Reading a nanobody interface on a DUF2441 protein

The target was a DUF2441 domain-containing protein from Burkholderiaceae, of which this sequence may be just one domain. The site combined helical surfaces with loops, and offered a mixture of arginines, acidic side chains and hydrophobic patches.

Target sequence: MARYFHVDRRARFVAGQAVELSRPDLAAVPDLAQHFNGLFPAGVSAHGMQYLNLDVKAGNGEPATELIWEYVRRAHFPDRPSRFTATCAWRDLDEARAWRSRAGMPNAKIWTLGAAEGFIANMSLLHVGTSTLRASQFAHAYWAGEQGPELDGMPPPCWEVLLCGPITVGDEV

The binder was a 115-residue nanobody, numbered here sequentially along the chain rather than by an antibody scheme.

Starting nanobody: QVQLQESGGGLVQPGGSLRLSCAASGSDIRNFEVGWYRQPPGKQREWVATIVGGIFKDYADSVKGRFAISRDNAKNTVYLQMNDLKPEDTAVYYCNADQRFGDSWGQGTQVTVSS

Here is the predicted structure of the unmutated complex.
Amino acid sequence: MARYFHVDRRARFVAGQAVELSRPDLAAVPDLAQHFNGLFPAGVSAHGMQYLNLDVKAGNGEPATELIWEYVRRAHFPDRPSRFTATCAWRDLDEARAWRSRAGMPNAKIWTLGAAEGFIANMSLLHVGTSTLRASQFAHAYWAGEQGPELDGMPPPCWEVLLCGPITVGDEV
Amino acid sequence: QVQLQESGGGLVQPGGSLRLSCAASGSDIRNFEVGWYRQPPGKQREWVATIVGGIFKDYADSVKGRFAISRDNAKNTVYLQMNDLKPEDTAVYYCNADQRFGDSWGQGTQVTVSS
């Protein structure tokens, strides 16, 4: 078991808690429920709950980007953990604090998490506005665990960790 | 940037009801995960309810069956209907609109449940 740092943007964690997958209540929309169960039979993380239910065009297209990444993963990197079922974390407290600041969540608590070794990937690739062909290339680089192409205007890499399997919430830091 | 304005708080007797409103401006409320949080006197802020996409709703165990979150897209407003209010529901209630690169908080509205 390794130790990671998680920014609790939803203010829901307590020490000693197991992190669980969940399912949206889609009883009123059974065709959508069937589709969800086909995609995520074991449920989704809090991240998955947010991004599957947002308008696909919300923000700067972030929900659409998350779907592109997932379908690239399914097609070419099926052994990688899905962003829709994983908990995002950081290996380093300073990186978690930096991300908390960039994300505009200065009051969010940071928790330690205990989990098996996770998948490390460059989160900056999801945030670069670009052509659909280039976005597909970035998704491949992300799932390969690579920094991505060196292009003018690329942000610095941001190495997140995708955690799946048993996750235990440790102490607040 | 989205700006949030809560309203609808007040003084109510135990067993009573209130409806809180979170009116959004500057951006479409559909773009956000919207949550209600509360801060009881002398305690840390705690999560109450969340709505995403108009169909996903979730509640803290302490309020399930008594509180209902909803959204009116035409009015760009999220509501918290609070029924069967108890003294432990006394708090400042805040709404939060969350995206990947930022969240916004309203100023809060006081709810006091007292005989």
């Amino acid at each position: 078991m390794a130790r990671y740092f998680h920014v609790d943007r939803r203010a829901r964690f307590v020490a000693g808690q197991a992190v669980e997958l969940s399912r949206p209540d889609l009883a009123a929309v059974p065709d959508l429920a069937q589709h969800f169960n086909g995609l995520f039979p074991a449920g989704v993380s809090a991240h998955g709950m947010q991004y599957l239910n947002l308008d696909v065009k919300a923000g700067n297209g972030e929900p659409a980007t998350e779907l592109i990444w997932e379908y690239v993963r399914r097609a070419h990197f099926p052994d990688r953990p899905s962003r829709f079922t994983a908990t995002c974390a950081w290996r380093d407290l300073d990186e978690a604090r930096a991300w908390r600041s960039r994300a505009g969540m200065p009051n969010a608590k940071i928790w330690t998490l205990g989990a098996a070794e996770g998948f490390i990937a460059n989160m900056s690739l999801l945030h670069v506005g670009t052509s659909t062909l280039r976005a597909s290339q970035f998704a491949h680089a992300y799932w390969a665990g690579e920094q991505g192409p060196e292009l003018d205007g690329m942000p610095p890499p941001c190495w997140e960790v995708l955690l799946c399997g048993p996750i235990t919430v440790g102490d607040e830091v | 940037q989205v700006q949030l304005q809560e309203s609808g708080g007040g003084l109510v007797q135990p067993g009573g009801s209130l409806r809180l409103s979170c009116a959004a401006s500057g951006s479409d409320i559909r773009n956000f995960e919207v949550g209600w949080y509360r801060q009881p006197p002398g305690k840390q802020r705690e999560w109450v309810a969340t709505i995403v996409g108009g169909i996903f709703k979730d509640y803290a165990d302490s309020v399930k069956g008594r509180f209902a979150i909803s959204r009116d897209n035409a009015k760009n407003t999220v509501y918290l209907q609070m029924n069967d209010l108890k003294p432990e529901d006394t708090a400042v209630y805040y709404c939060n609109a969350d995206q990947r690169f930022g969240d916004s908080w309203g100023q809060g509205t006081q709810v006091t449940v007292s005989s």

All structures and outcomes here were computed, so even the plausible effects remain unmeasured predictions. Each variant was built on, and compared with, the best design up to that point, called the current lead. Substitutions always refer to the nanobody.

The first variant was I55Y in CDR2, where the isoleucine rested against target L26. It was predicted to improve binding greatly and became the current lead. The tyrosine reached target L26, V29 and L32, and its backbone hydrogen-bonded to that of target D25. Binder F101 also picked up target W99. A large, mostly nonpolar side chain probably suited this greasy patch, though the contacts did not establish which feature mattered.

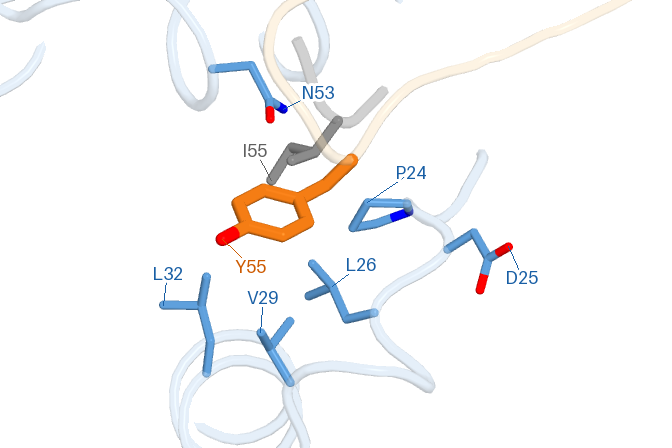
I55Y beside target D25, L26, V29 and L32, with the old side chain gray, the new one orange and target residues blue. In every panel, a dashed line is a polar contact in that particular model; a bond that most other predictions lack is treated as absent in the text.

Next door, F56Y added a hydroxyl to a ring that touched target P24, M49 and N53. Binding was predicted to improve, and the substitution was carried forward. The tyrosine kept only the M49 contact and showed no new hydrogen bond, leaving the gain unexplained.

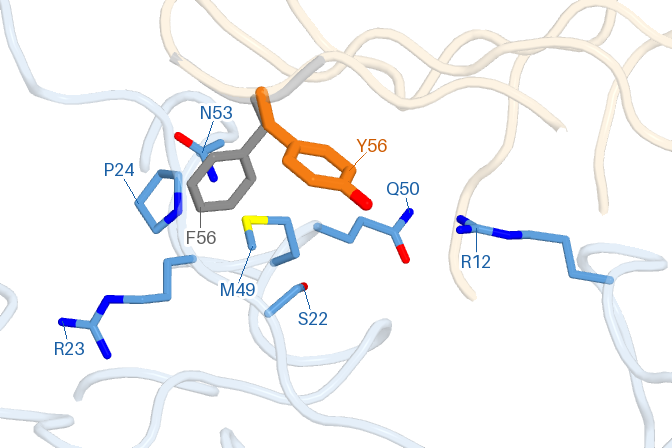
F56Y with target P24, M49 and N53.

Y56G then removed that side chain from its place against target M49. This was predicted to impair binding severely. Glycine only grazed target M49 and N53, and farther away binder Q99 lost its backbone hydrogen bond to target R9. The ring probably provided both a packing surface and restraint for the loop.

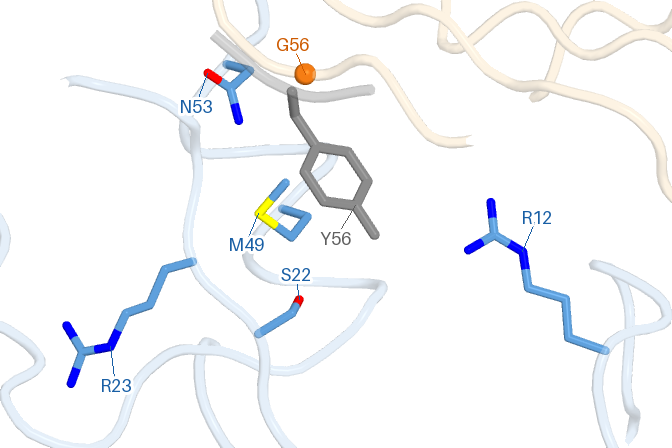
Y56G with target M49 and N53.

Y56F/D58E changed the tyrosine against target M49 and lengthened the CDR2 aspartate that formed a salt bridge with target R12. The pair was predicted to impair binding. Glutamate kept the bridge and phenylalanine regained target P24 and N53, but binder Y55 lost its backbone bond to target D25. Undoing the earlier F56Y gain could account for the result, so glutamate's own effect remained unknown.

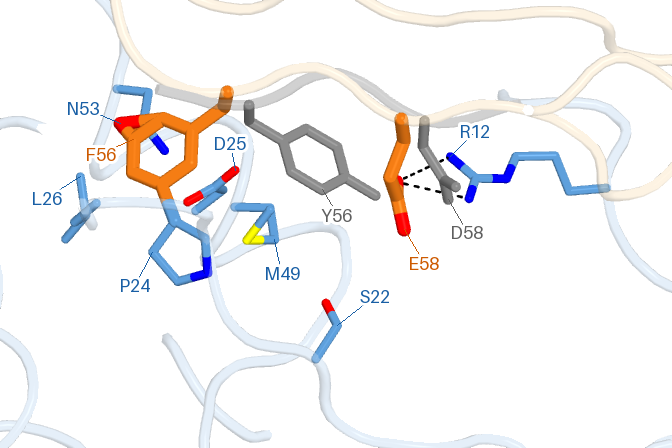
Y56F/D58E with target R12, P24, D25, M49 and N53.

In CDR3, D98I/G102S replaced an aspartate that formed a salt bridge with target R9 and a hydrogen bond with target Q50, along with a glycine whose backbone bonded to target A103. Together they were predicted to improve binding, and both entered the current lead. I98 lay against target R9 and R10 and bonded to Q50 through its backbone, while S102 made a backbone bond to target R9. Binder R100 added a backbone bond to target E62, and binder D103 met target M105. Arginine has a hydrocarbon stem beneath its charged tip, which may explain why a hydrophobic neighbor fitted, but neither substitution could be credited alone.

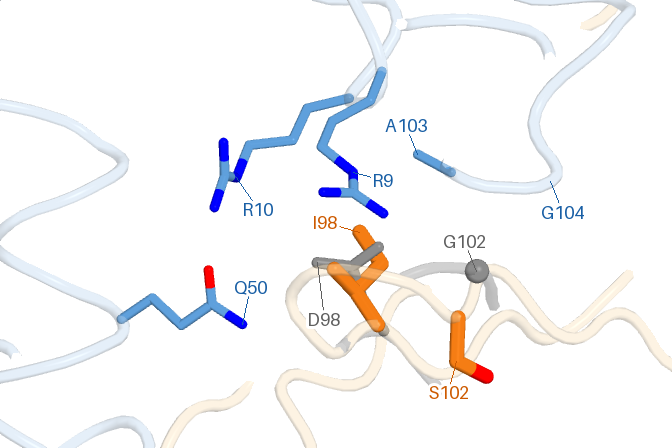
D98I/G102S with target R9, R10, Q50 and A103.

Q99G stripped the side chain from a CDR3 residue that held target R9 through its backbone. The prediction was impaired binding. That bond survived, but the backbone bonds from binder R100 to target E62 and from binder S102 to target R9 disappeared, even as binder D103 gained a salt bridge to R9. Glycine may have let the loop slip out of shape.

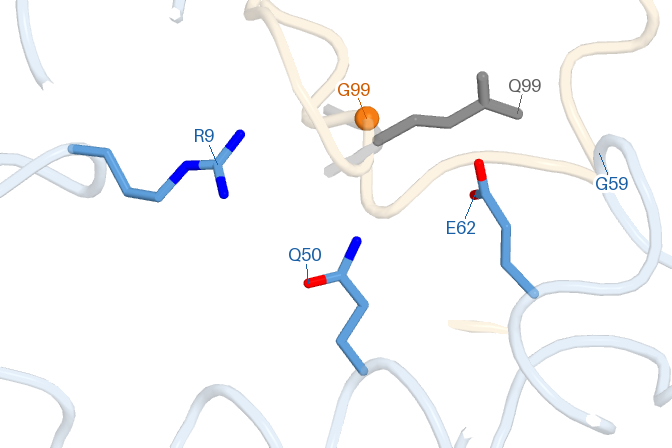
Q99G with target R9, Q50 and E62.

Back in CDR2, V52H/G53S altered a valine nestled against target Q50, N53 and L54, and a glycine that just brushed target N53. It was predicted to impair binding sharply. Histidine touched target M49, Q50 and N53, while serine met target L54 and bonded to the backbone of target N53 and D55. Binder Y55, however, lost its bond to target D25. A polar ring or the loss of glycine's flexibility may have strained the loop, and the variant could not separate the two.

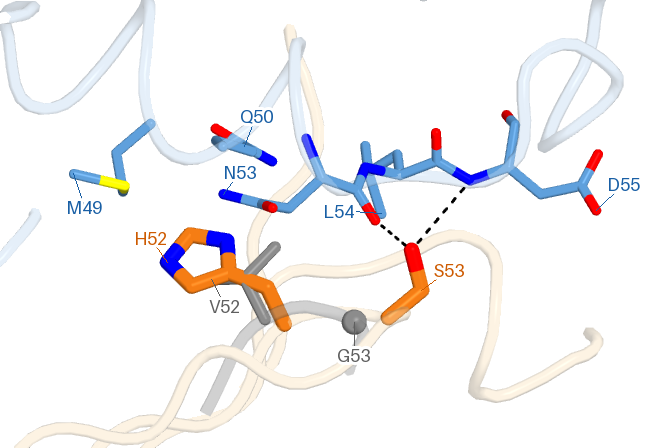
V52H/G53S with target M49, Q50, N53, L54 and D55.

F101W enlarged the CDR3 ring lying against target W99 and R102. Predicted binding was essentially unchanged, and the current lead stayed. Tryptophan kept those neighbors and added target M123, suggesting that there was room for a bigger ring but little reward.

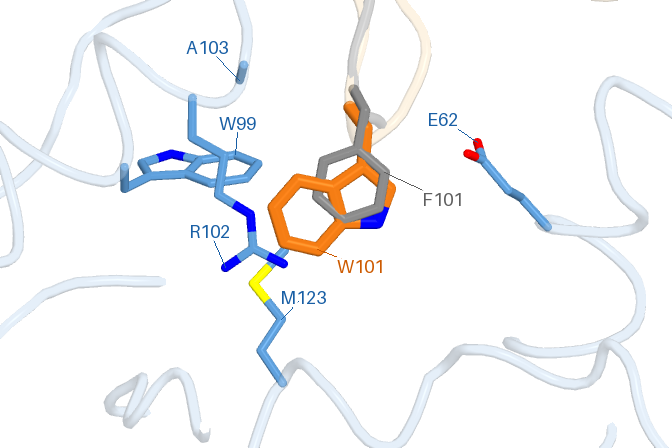
F101W with target W99, R102 and M123.

Y55L replaced the tyrosine that covered target L26, V29 and L32 and bonded to the backbone of target D25. It was predicted to leave binding about the same and was not adopted. Leucine retained only L26, while binder N31 gained a bond to the backbone of target G59 and binder Y56 met target N53. The tyrosine's longer reach was apparently dispensable. The original isoleucine may have been limited by its branching close to the backbone, although the rest of the design had since changed.

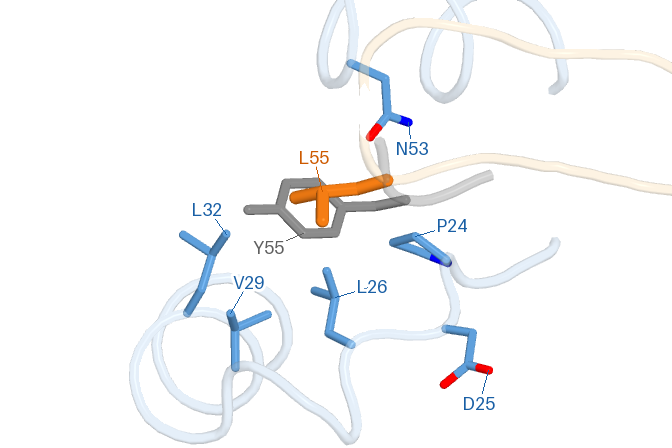
Y55L with target D25, L26, V29 and L32.

N31L/Y55P changed that same tyrosine together with a CDR1 asparagine touching target A58. This combination was predicted to impair binding heavily. Leucine still touched A58, whereas proline made no lasting contact with the target. Proline, with its constrained backbone and missing amide hydrogen, was the likelier cause, but N31L was not tested alone.

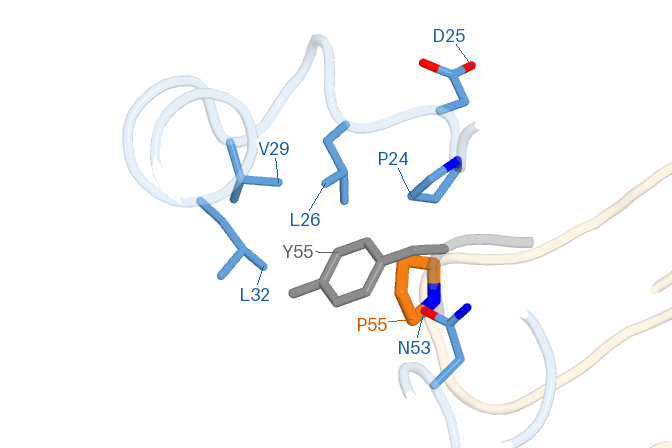
The Y55P substitution with target D25, L26, V29 and L32.

V52I slightly extended the valine beside target Q50, N53 and L54. No real change in binding was predicted, so valine stayed. Isoleucine kept those contacts and added target M49, suggesting that either branched hydrophobic residue fitted.

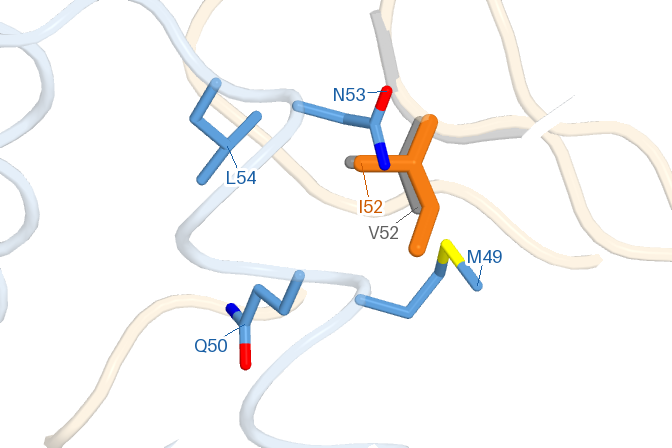
V52I with target M49, Q50, N53 and L54.

F32Y/F101W paired a change to a CDR1 ring that hardly reached target L54 with the enlargement of the ring against target W99 and R102. Predicted binding held level, and neither was kept. Y32 remained at the fringe of the interface and W101 again added target M123, consistent with both being neutral.

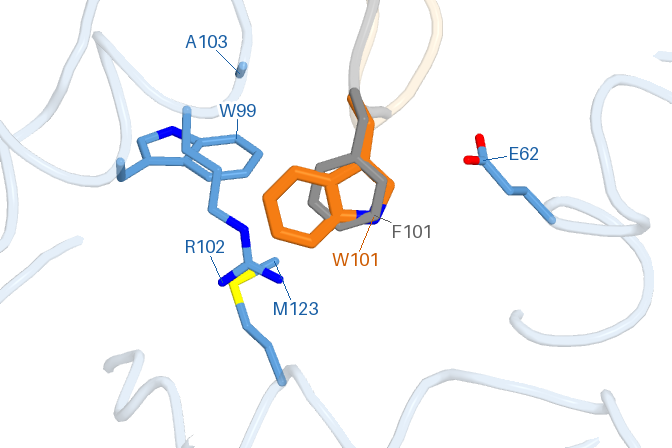
The F101W substitution with target W99, R102 and M123.

I98G removed the side chain lying along target R9 and R10, at a position whose backbone bonded to target Q50. It was predicted to impair binding greatly. The backbone bond persisted, but the arginine packing vanished, and a new salt bridge from binder D103 to target R9 did not compensate. Lost packing and a looser CDR3 probably both contributed.

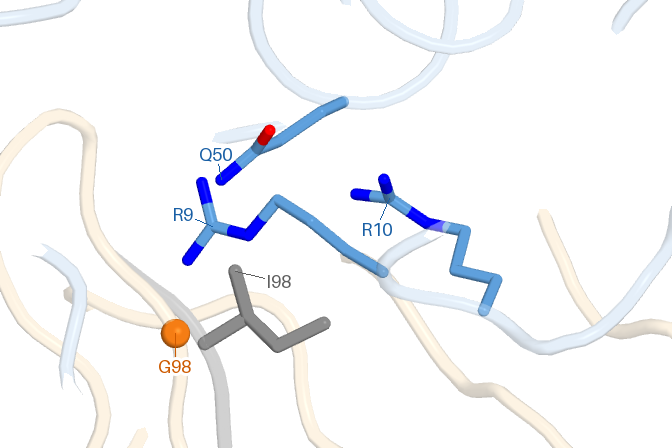
I98G with target R9, R10 and Q50.

R100S shortened a CDR3 arginine that formed a salt bridge with target E66, leaned on target E62 and M123, and made backbone bonds to target R9, Y51 and E62. It also sat near the like charge of target R83. Serine was predicted to impair binding. It bonded to target R9 and Y51 but lost the other contacts, so the arginine's reach and charge pairing seemingly outweighed any repulsion.

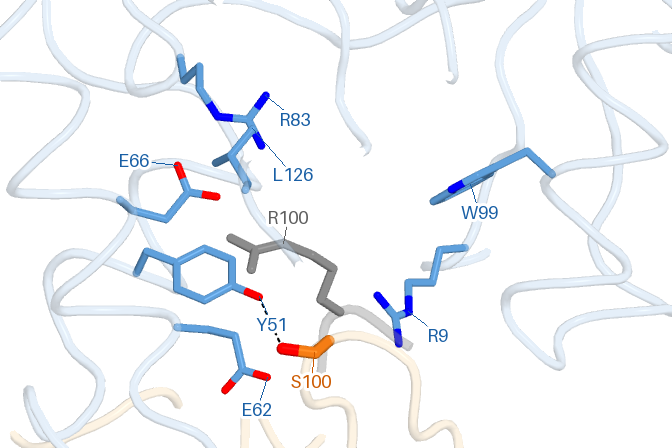
R100S with target R9, Y51, E62, E66 and R83.

N31D/F101W made the asparagine beside target A58 acidic and again enlarged the ring against target W99 and R102. Binding was predicted to stay much the same, leaving the current lead in place. D31 formed a salt bridge with target K57 and a backbone bond to target N60, while W101 added target M123 and C158. Binder D28 also paired with K57, but binder R30 came close to that same positive charge, perhaps offsetting the gains.

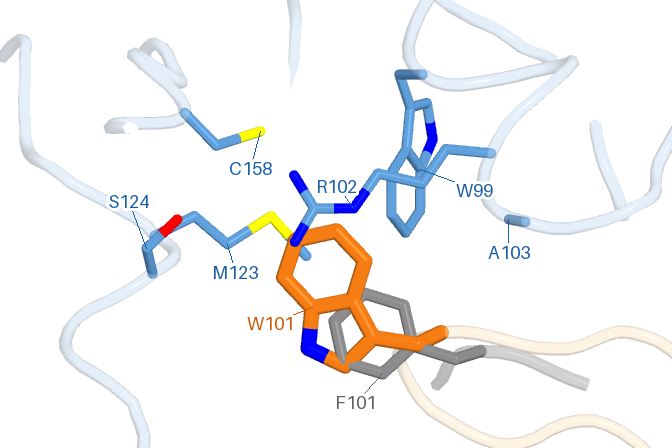
The F101W substitution with target W99, R102, M123 and C158.

The best design overall was therefore I55Y/F56Y/D98I/G102S. It was predicted to bind far better than the starting nanobody, with a confidently modelled interface.

Final nanobody: QVQLQESGGGLVQPGGSLRLSCAASGSDIRNFEVGWYRQPPGKQREWVATIVGGYYKDYADSVKGRFAISRDNAKNTVYLQMNDLKPEDTAVYYCNAIQRFSDSWGQGTQVTVSS

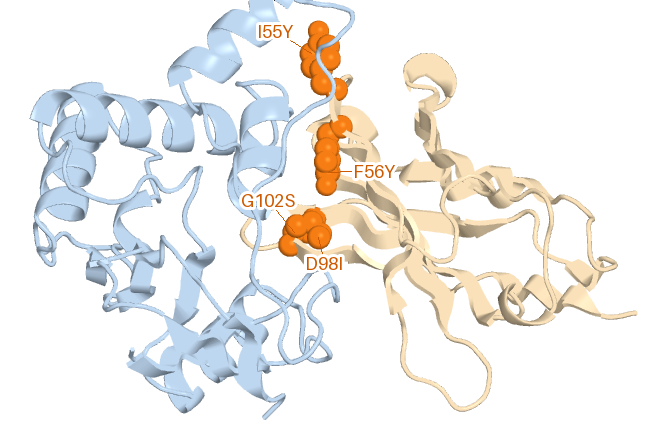
The final complex, with the target pale blue, the nanobody pale orange and the side chains that differ from the start as orange spheres.

For this target, the predictions favored a CDR2 with tyrosine or leucine at 55 against target L26, tyrosine at 56 against target M49, and valine or isoleucine at 52. In CDR3 they favored isoleucine at 98 along target R9 and R10, introduced together with serine at 102, plus glutamine over glycine at 99, arginine at 100 facing target E66, and either phenylalanine or tryptophan at 101. The final model also retained salt bridges from binder E33 and D58 to target R10 and R12, and framework contacts from Y37, Q44 and W47, though none of these was tested alone.

The predictions disfavored glycine at binder positions 56, 98 and 99, serine at 100, and the combinations V52H/G53S, N31L/Y55P and Y56F/D58E. Extra contacts were no guarantee of a gain, and the favored designs appeared to be those that covered the target's nonpolar surfaces while preserving the shape of both loops.